The target is D,D-heptose 1,7-bisphosphate phosphatase from the Bacteroidota/Chlorobiota group.

Target sequence: MTRAVFLDRDGTINKEVNYLTRIEDLVIPEDVPPTLKRFKDLGFLNIIITNQSGIARGYLTTDALAEINSEIRRRLFGFYGQELIDAVYFSPFHPNGSIPEYKISSNCRKPGTGMIDRAVKEFDIDLSGSFLIGDSYSDMLCAQNAGVRSILLLAGHGQSAYKKCIEDNIQIDFFTEKISGSIMFIERKIKSDKFDKSHS

Starting nanobody, numbered sequentially along the chain: DVQLVESGGGLVQAGGSLRLSCAASGFTVSSTNMYWGRQAPGKGREWVSGIFPRDGKTAYASSVKGRFTISRDNAKNTLYLQMNNLKPEDTALYYCARLYTDPLWELNYWGQGTQVTVSS

A model of the two together, with the target as the first chain:
């Protein structure tokens, strides 16, 4: 079975701009490429799981989303000459959207686990050996619902997410200002996982 | 149906050249990210090069930069890898790959591969 790092896109891979719709607004923080490279070197799949309710709200099309994601992949590939993103899953749905075909409630949308469930089927993922990194309350609750270890980024929406998680008693396994701070936690957990496996 | 068929591999002496081809059907090579990857005996698969649709920019792994050139011929719907100054460590099964988009997900689709063997 394969292990994954599930990653929110906005506020995690790229800077949060509250509905990224244009490539010129795309900013990838400096520590993101080397961190994703380190996850690949450790044997993880890097899998984006992103709520894109802007599609349901009519702010962008699925074609425009694909162009933005292609540009993210291009920039990341350029750092090391390798693909750093193994897959992208997104939810265009929101019950309060304005576009009829996307105006629904869906388990695909975080905190529902539909995107993780699809990735598990596609890649035969060991969730117990995996992680979810995000900056929002819905990311942390999604990780809890899926039984995946959670890492909260405190940049972007992370400060307010932290407060709400504490209020609602939602588990956070680690938190850090920048995604690069997650490397030490993941490395420690890999060590711990190997120890437990050798004593079973 | 989407297909990627690699060809042009073979046996070549160190310092030599080969051009690999990847004939695509079921999609347009210029419309999506296209890649070359390789897998040497006893090693994991590694990325070699990419070419991207918006601006046609290319990128290369450091081990091949300056020696390999990725390109595409849109009229023939074909991706190429020109490999010059080949070294024994370039011996591998070479795959082309495309970024595949389905309604709710994106992931890479790989071809069957073509063998390149570089003798010293």
């Amino acid at each position: 079975m394969t292990r994954a790092v599930f990653l929110d896109r906005d506020g995690t891979i790229n800077k949060e701009v509250n509905y990224l719709t244009r490539i010129e607004d795309l900013v990838i923080p400096e520590d993101v490429p080397p961190t994703l490279k380190r996850f690949k070197d450790l044997g993880f799949l890097n899998i984006i799981i992103t709520n894109q309710s802007g599609i349901a709200r009519g702010y962008l099309t699925t074609d425009a989303l694909a162009e933005i994601n292609s540009e993210i992949r291009r920039r990341l590939f350029g750092f090391y000459g390798q693909e750093l993103i193994d897959a992208v899953y997104f939810s265009p749905f929101h019950p309060n959207g304005s576009i009829p075909e996307y105006k629904i409630s869906s388990n695909c949308r975080k905190p529902g686990t539909g995107m993780i469930d699809r990735a598990v089927k596609e890649f035969d993922i060991d969730l117990s050996g995996s992680f979810l990194i995000g900056d929002s309350y819905s990311d942390m609750l999604c990780a809890q619902n899926a039984g995946v270890r959670s890492i909260l980024l405190l940049a972007g929406h992370g400060q307010s997410a932290y407060k709400k998680c504490i209020e609602d008693n939602i588990q956070i396994d680690f938190f850090t200002e920048k995604i690069s701070g997650s490397i030490m936690f993941i490395e420690r957990k890999i060590k711990s996982d190997k120890f437990d496996k050798s004593h079973s | 149906d989407v297909q990627l068929v690699e060809s042009g591999g073979g046996l070549v002496q160190a310092g030599g050249s080969l051009r690999l081809s990847c004939a695509a059907s079921g999609f347009t090579v210029s419309s999506t990210n296209m890649y070359w990857g390789r897998q040497a005996p006893g090693k994991g698969r590694e990325w070699v090069s990419g070419i991207f649709p918006r601006d046609g920019k290319t990128a290369y792994a450091s081990s091949v930069k300056g020696r390999f050139t990725i390109s595409r011929d849109n009229a023939k719907n074909t991706l190429y890898l020109q490999m010059n100054n080949l070294k024994p460590e370039d011996t591998a099964l070479y795959y082309c790959a495309r970024l595949y988009t389905d309604p709710l997900w994106e992931l890479n689709y790989w071809g069957q591969g073509t063998q390149v063997t570089v003798s010293s």

All structures and binding outcomes here are computed predictions, with no experimental measurements behind them.

Trial 1 is D102G, in CDR3, and predicted affinity turns out far lower than for the starting design, which serves as the template. D102 has no stable contact with the target, yet the glycine variant cannot be placed on it with confidence. The contacts do not explain the loss.

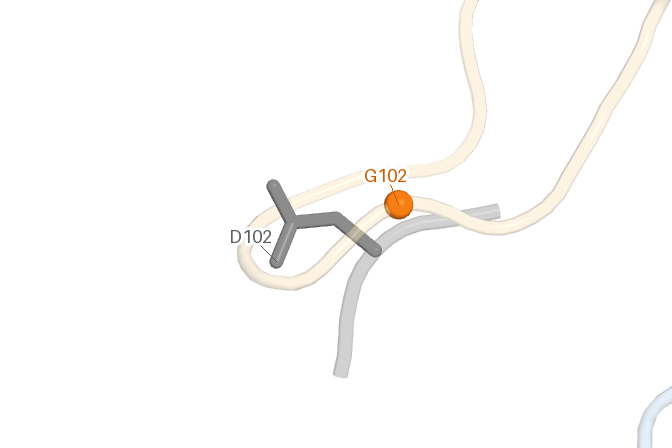
Close-up of D102G, with the old side chain gray and the new residue orange; target residues, blue where shown, are too distant to appear here. Here and below, any dashes link polar atoms that lie close in one sampled model; the discussion ignores those that don't recur across predictions.

With G50N in place in CDR2 for trial 2, predicted binding falls steeply. G50 only grazes target F77, and the asparagine variant has no reliable binding mode. There may be too little room for a side chain here.

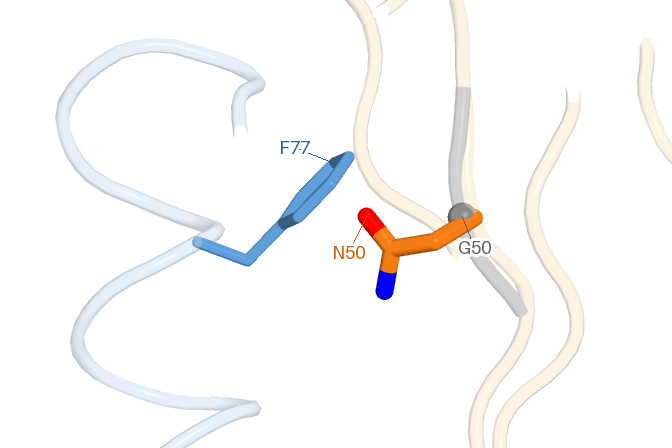
G50N beside target F77.

For predicted binding, the CDR2 mutation K57F in trial 3 is beneficial. K57 holds a positive charge near target R74, whereas F57 rests against R74 and G78. The gain probably comes from replacing a repulsion with a neutral ring that can lie along the arginine. K57F enters the template.

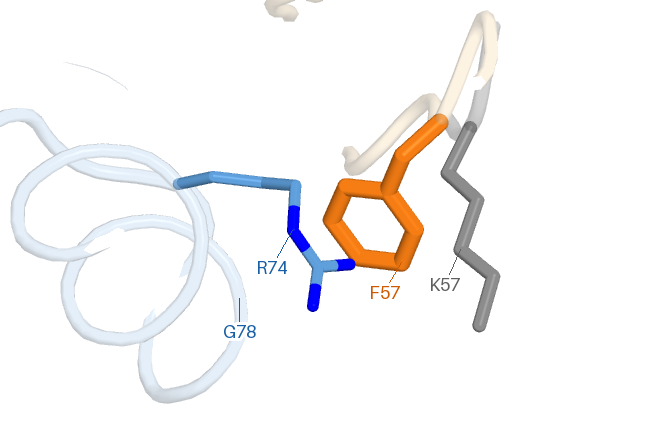
K57F with target R74 and G78.

Trial 4 modifies CDR1 through Y35G, and modelled affinity falls sharply. Y35 lies against target F77 and E83 and hydrogen-bonds to the latter. Glycine offers neither ring nor hydroxyl, which plausibly accounts for the lack of a convincing complex.

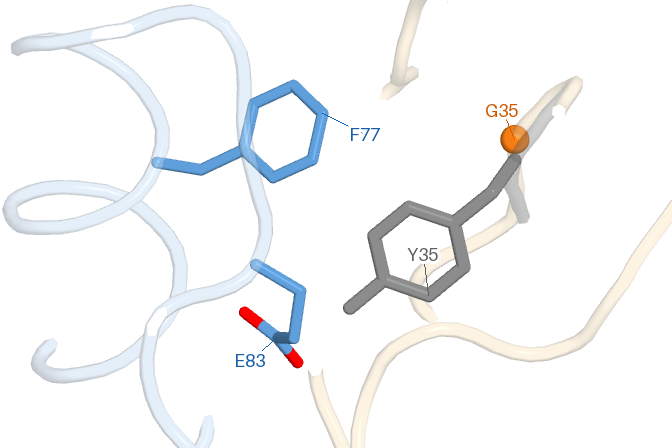
Y35G with target F77 and E83.

In trial 5, computed affinity following L104G turns out much lower. In the template, this CDR3 leucine makes a main-chain hydrogen bond with target F90 and packs against F90 and P92. With glycine, the binder's placement becomes uncertain. Lost packing and a more flexible backbone may be more than this template can absorb.

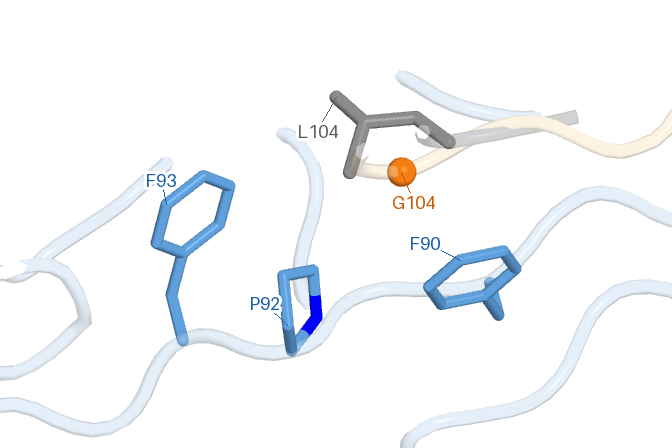
L104G with target F90, P92 and F93.

With R54I in CDR2 for trial 6, predicted binding drops a long way. R54 leans on target I23, but isoleucine, though suited to a nonpolar neighbour, yields no dependable pose. Arginine's reach or its charge may matter, given the acidic target residues nearby.

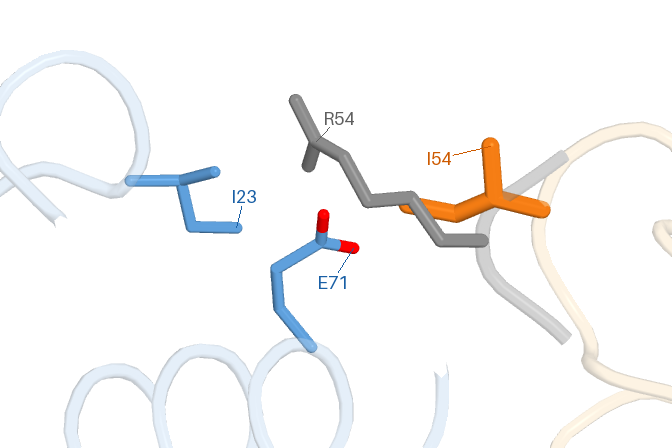
R54I with target I23 and E71.

For modelled binding, W105G in trial 7 is harmful. The CDR3 tryptophan packs against target Y89 and R118, while glycine merely brushes those two, V88 and F90. Binder D102 gains a salt bridge to target R118, and binder E106 meets target N69, but these apparently fail to make up for the broad indole surface.

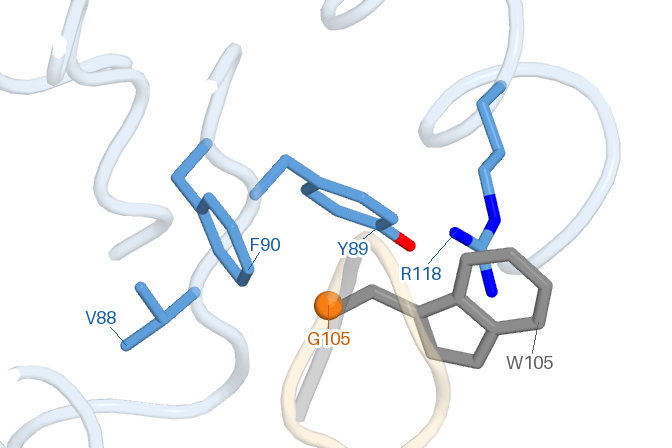
W105G with target V88, Y89, F90 and R118.

Trial 8 changes CDR2 through G50V, and expected affinity falls heavily. The faint contact of G50 with target F77 gives way to a complex that cannot be modelled reliably. Polar asparagine and nonpolar valine fare alike, suggesting that the problem is bulk.

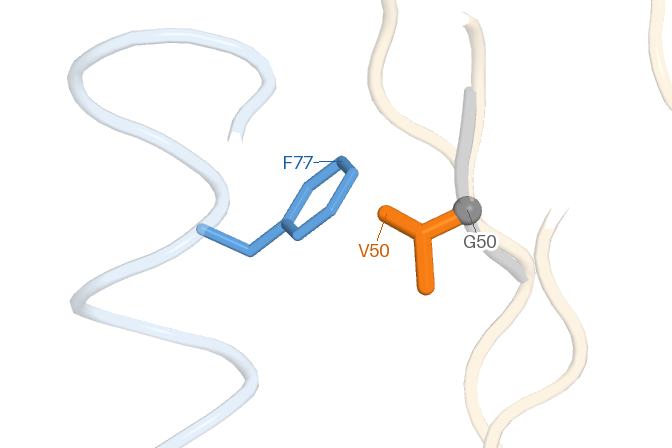
G50V beside target F77.

Predicted affinity following L104F, in trial 9, is essentially unchanged. Phenylalanine keeps the CDR3 backbone hydrogen bond to target F90 and the packing against F90 and P92, and it also reaches F93. The extra contact brings no evident benefit, so the template keeps leucine.

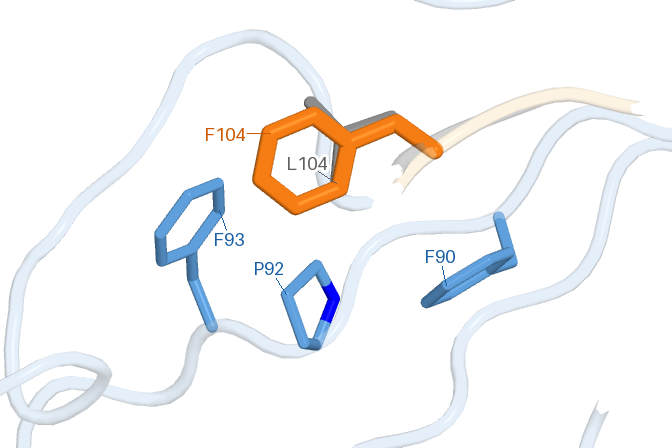
L104F with target F90, P92 and F93.

With N108I in CDR3 for trial 10, computed binding rises greatly. N108 skims target R73 and E83, whereas I108 settles against E83. Although glutamate ends in a charge, its methylene groups can support nonpolar packing. This may contribute, though the contact change is modest for so large a gain. N108I joins K57F in the template.

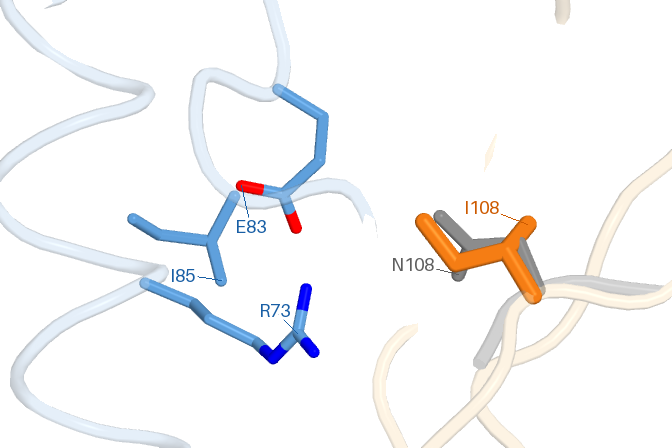
N108I with target R73, E83 and I85.

For predicted binding of this template, L104G in trial 11 is of little consequence. Leucine's packing against target P92 and F93 disappears, but the backbone hydrogen bond to F90 survives. Binder D55 gains a salt bridge with target R74, and binder E106 gains packing and a hydrogen bond with target N69. The only sequence difference from trial 5 is N108I, which seems to make the leucine side chain dispensable. The mutation is not carried forward.

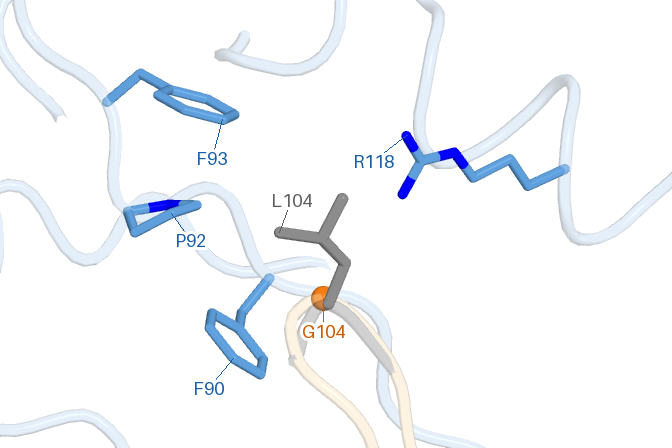
L104G with target F90, P92, F93 and R118.

Trial 12 applies L104F to the same template, and modelled affinity holds about steady. Both residues hydrogen-bond to the backbone of target F90 and cover P92 and F93. A salt bridge from binder D55 to target R74 appears again without a clear advantage. The larger side chain seems to add nothing, and L104 stays.

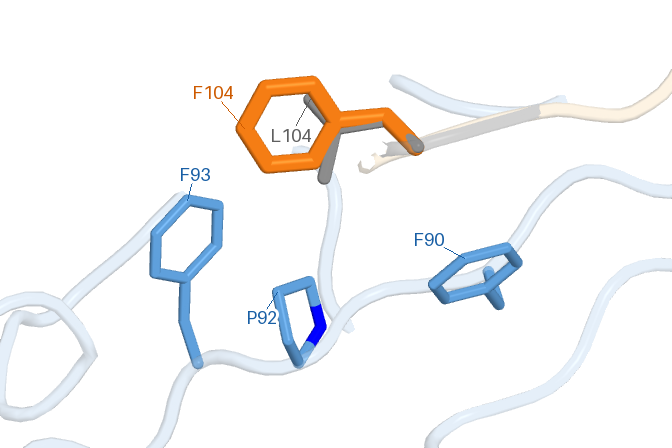
L104F beside target F90, P92 and F93.

In trial 13, predicted affinity following the CDR3 mutation E106N turns out far lower. Asparagine retains the packing and backbone hydrogen bond with target V88, but the salt bridge to target R73 becomes an ordinary hydrogen bond. Binder W47 picks up contact with target F77. The likely cost is a charge pair lost to a shorter side chain that offers little in exchange.

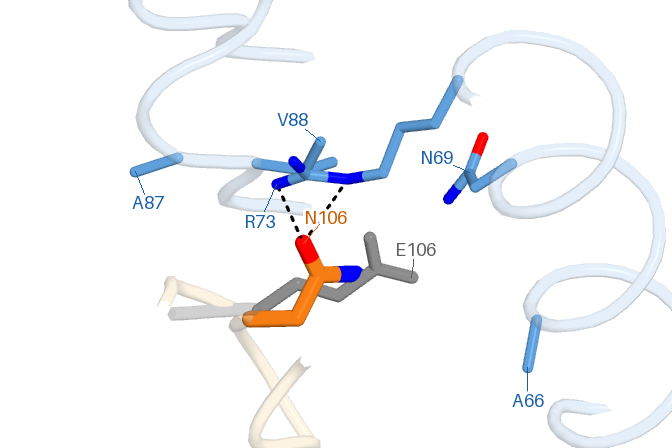
E106N with target A66, N69, R73, A87 and V88.

With R54K in CDR2 for trial 14, expected binding stays roughly level. In this template, R54 touches target I23 and forms a salt bridge with E71, but also sits near the positive R74. Lysine trades all this for a salt bridge with target E67. Together with R54I, this suggests that a long, positive side chain suits the site. The template retains R54.

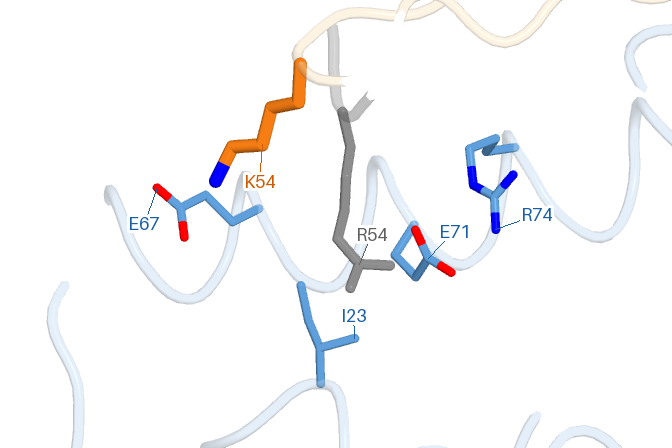
R54K with target I23, E67, E71 and R74.

For computed binding, D102G in trial 15 is beneficial. Aspartate and glycine both make only glancing contact with target F90, but further along CDR3, E106 now packs against target N69 and hydrogen-bonds to it. Glycine may let the loop adjust, a freedom that helps with K57F and N108I present and hurts in trial 1 without them. That reading is tentative, since the same N69 contacts accompany no gain in trial 11. D102G enters the template.

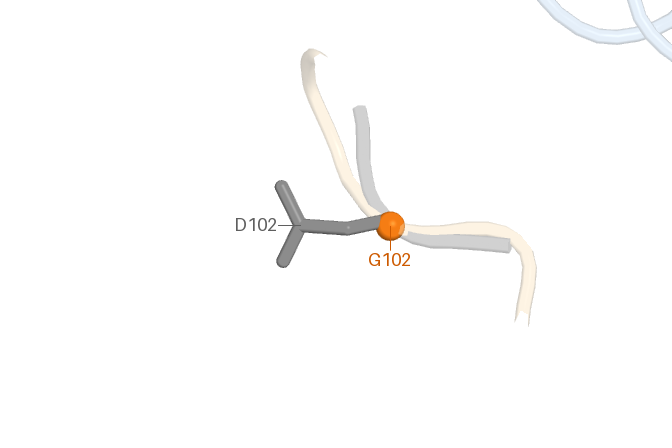
D102G, with no target residue near enough to be drawn.

Trial 16 modifies CDR3 through E106F, and predicted affinity holds roughly steady. The salt bridge to target R73 and hydrogen bond to N69 are lost. The ring instead spreads over target L65, A66, N69, V88 and F90, while the backbone keeps its bond to V88 and makes one to R73. Binder N33 gains contacts with target S70, and binder W47 with target F77. Against that, binder Y35 and I108 lose packing with target E83, as does binder L107 with target E122. Broader packing appears to repay the missing charge in a way asparagine cannot. E106 stays.

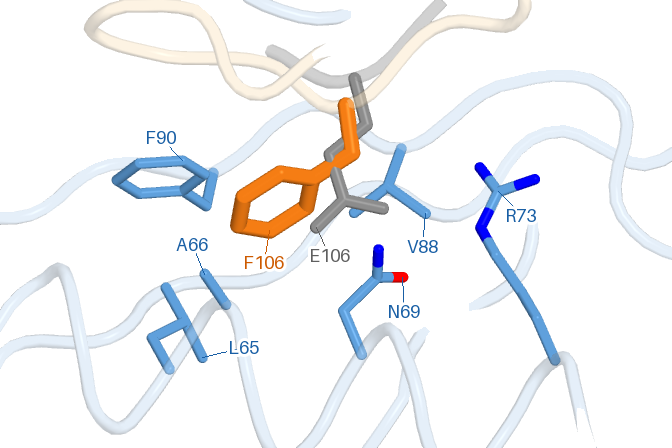
E106F with target L65, A66, N69, R73, V88 and F90.

The best design overall carries K57F, D102G and N108I, and is predicted to bind far better than the start: DVQLVESGGGLVQAGGSLRLSCAASGFTVSSTNMYWGRQAPGKGREWVSGIFPRDGFTAYASSVKGRFTISRDNAKNTLYLQMNNLKPEDTALYYCARLYTGPLWELIYWGQGTQVTVSS

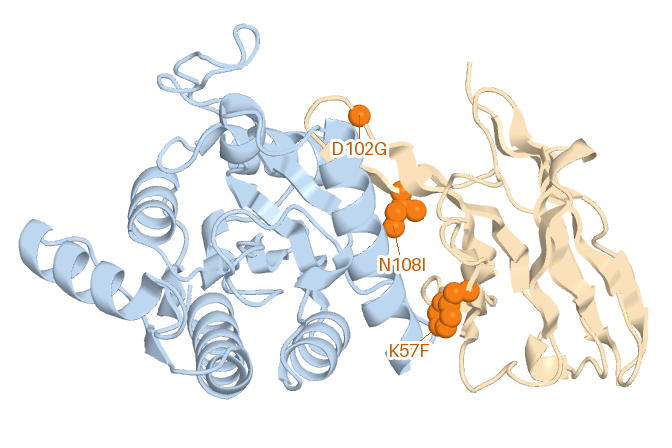
The whole final complex, with the target pale blue, the binder pale orange and the side chains that differ from the start as orange spheres.

The predictions favor a binder that covers two neighbouring parts of this target. At the helix bearing target R74, F77 and G78, they favor aromatic side chains: binder F57 lies on R74 and G78, and binder Y35 meets F77 while hydrogen-bonding to E83 in the following loop. Binder position 50 does best as glycine, and position 54 accepts arginine or lysine. Binder N33, W47, F52, A59, L99 and L107 also line the modelled interface but remain untested.

At the target strand bearing V88 and F90, the favored CDR3 makes backbone hydrogen bonds through positions 106 and 104 and sets W105 against target Y89 and R118. Binder position 106 takes either glutamate, paired with target R73, or phenylalanine with wider packing. Isoleucine is strongly preferred to asparagine at binder position 108, against target E83.

The predictions argue against lysine at binder position 57, added bulk at 50, isoleucine at 54, asparagine at 106 and removal of the rings at 35 or 105. Glycine at 102 or 104 depends on context: it is costly in the weaker templates, but tolerated at 104 and favored at 102 once F57 and I108 are both in place.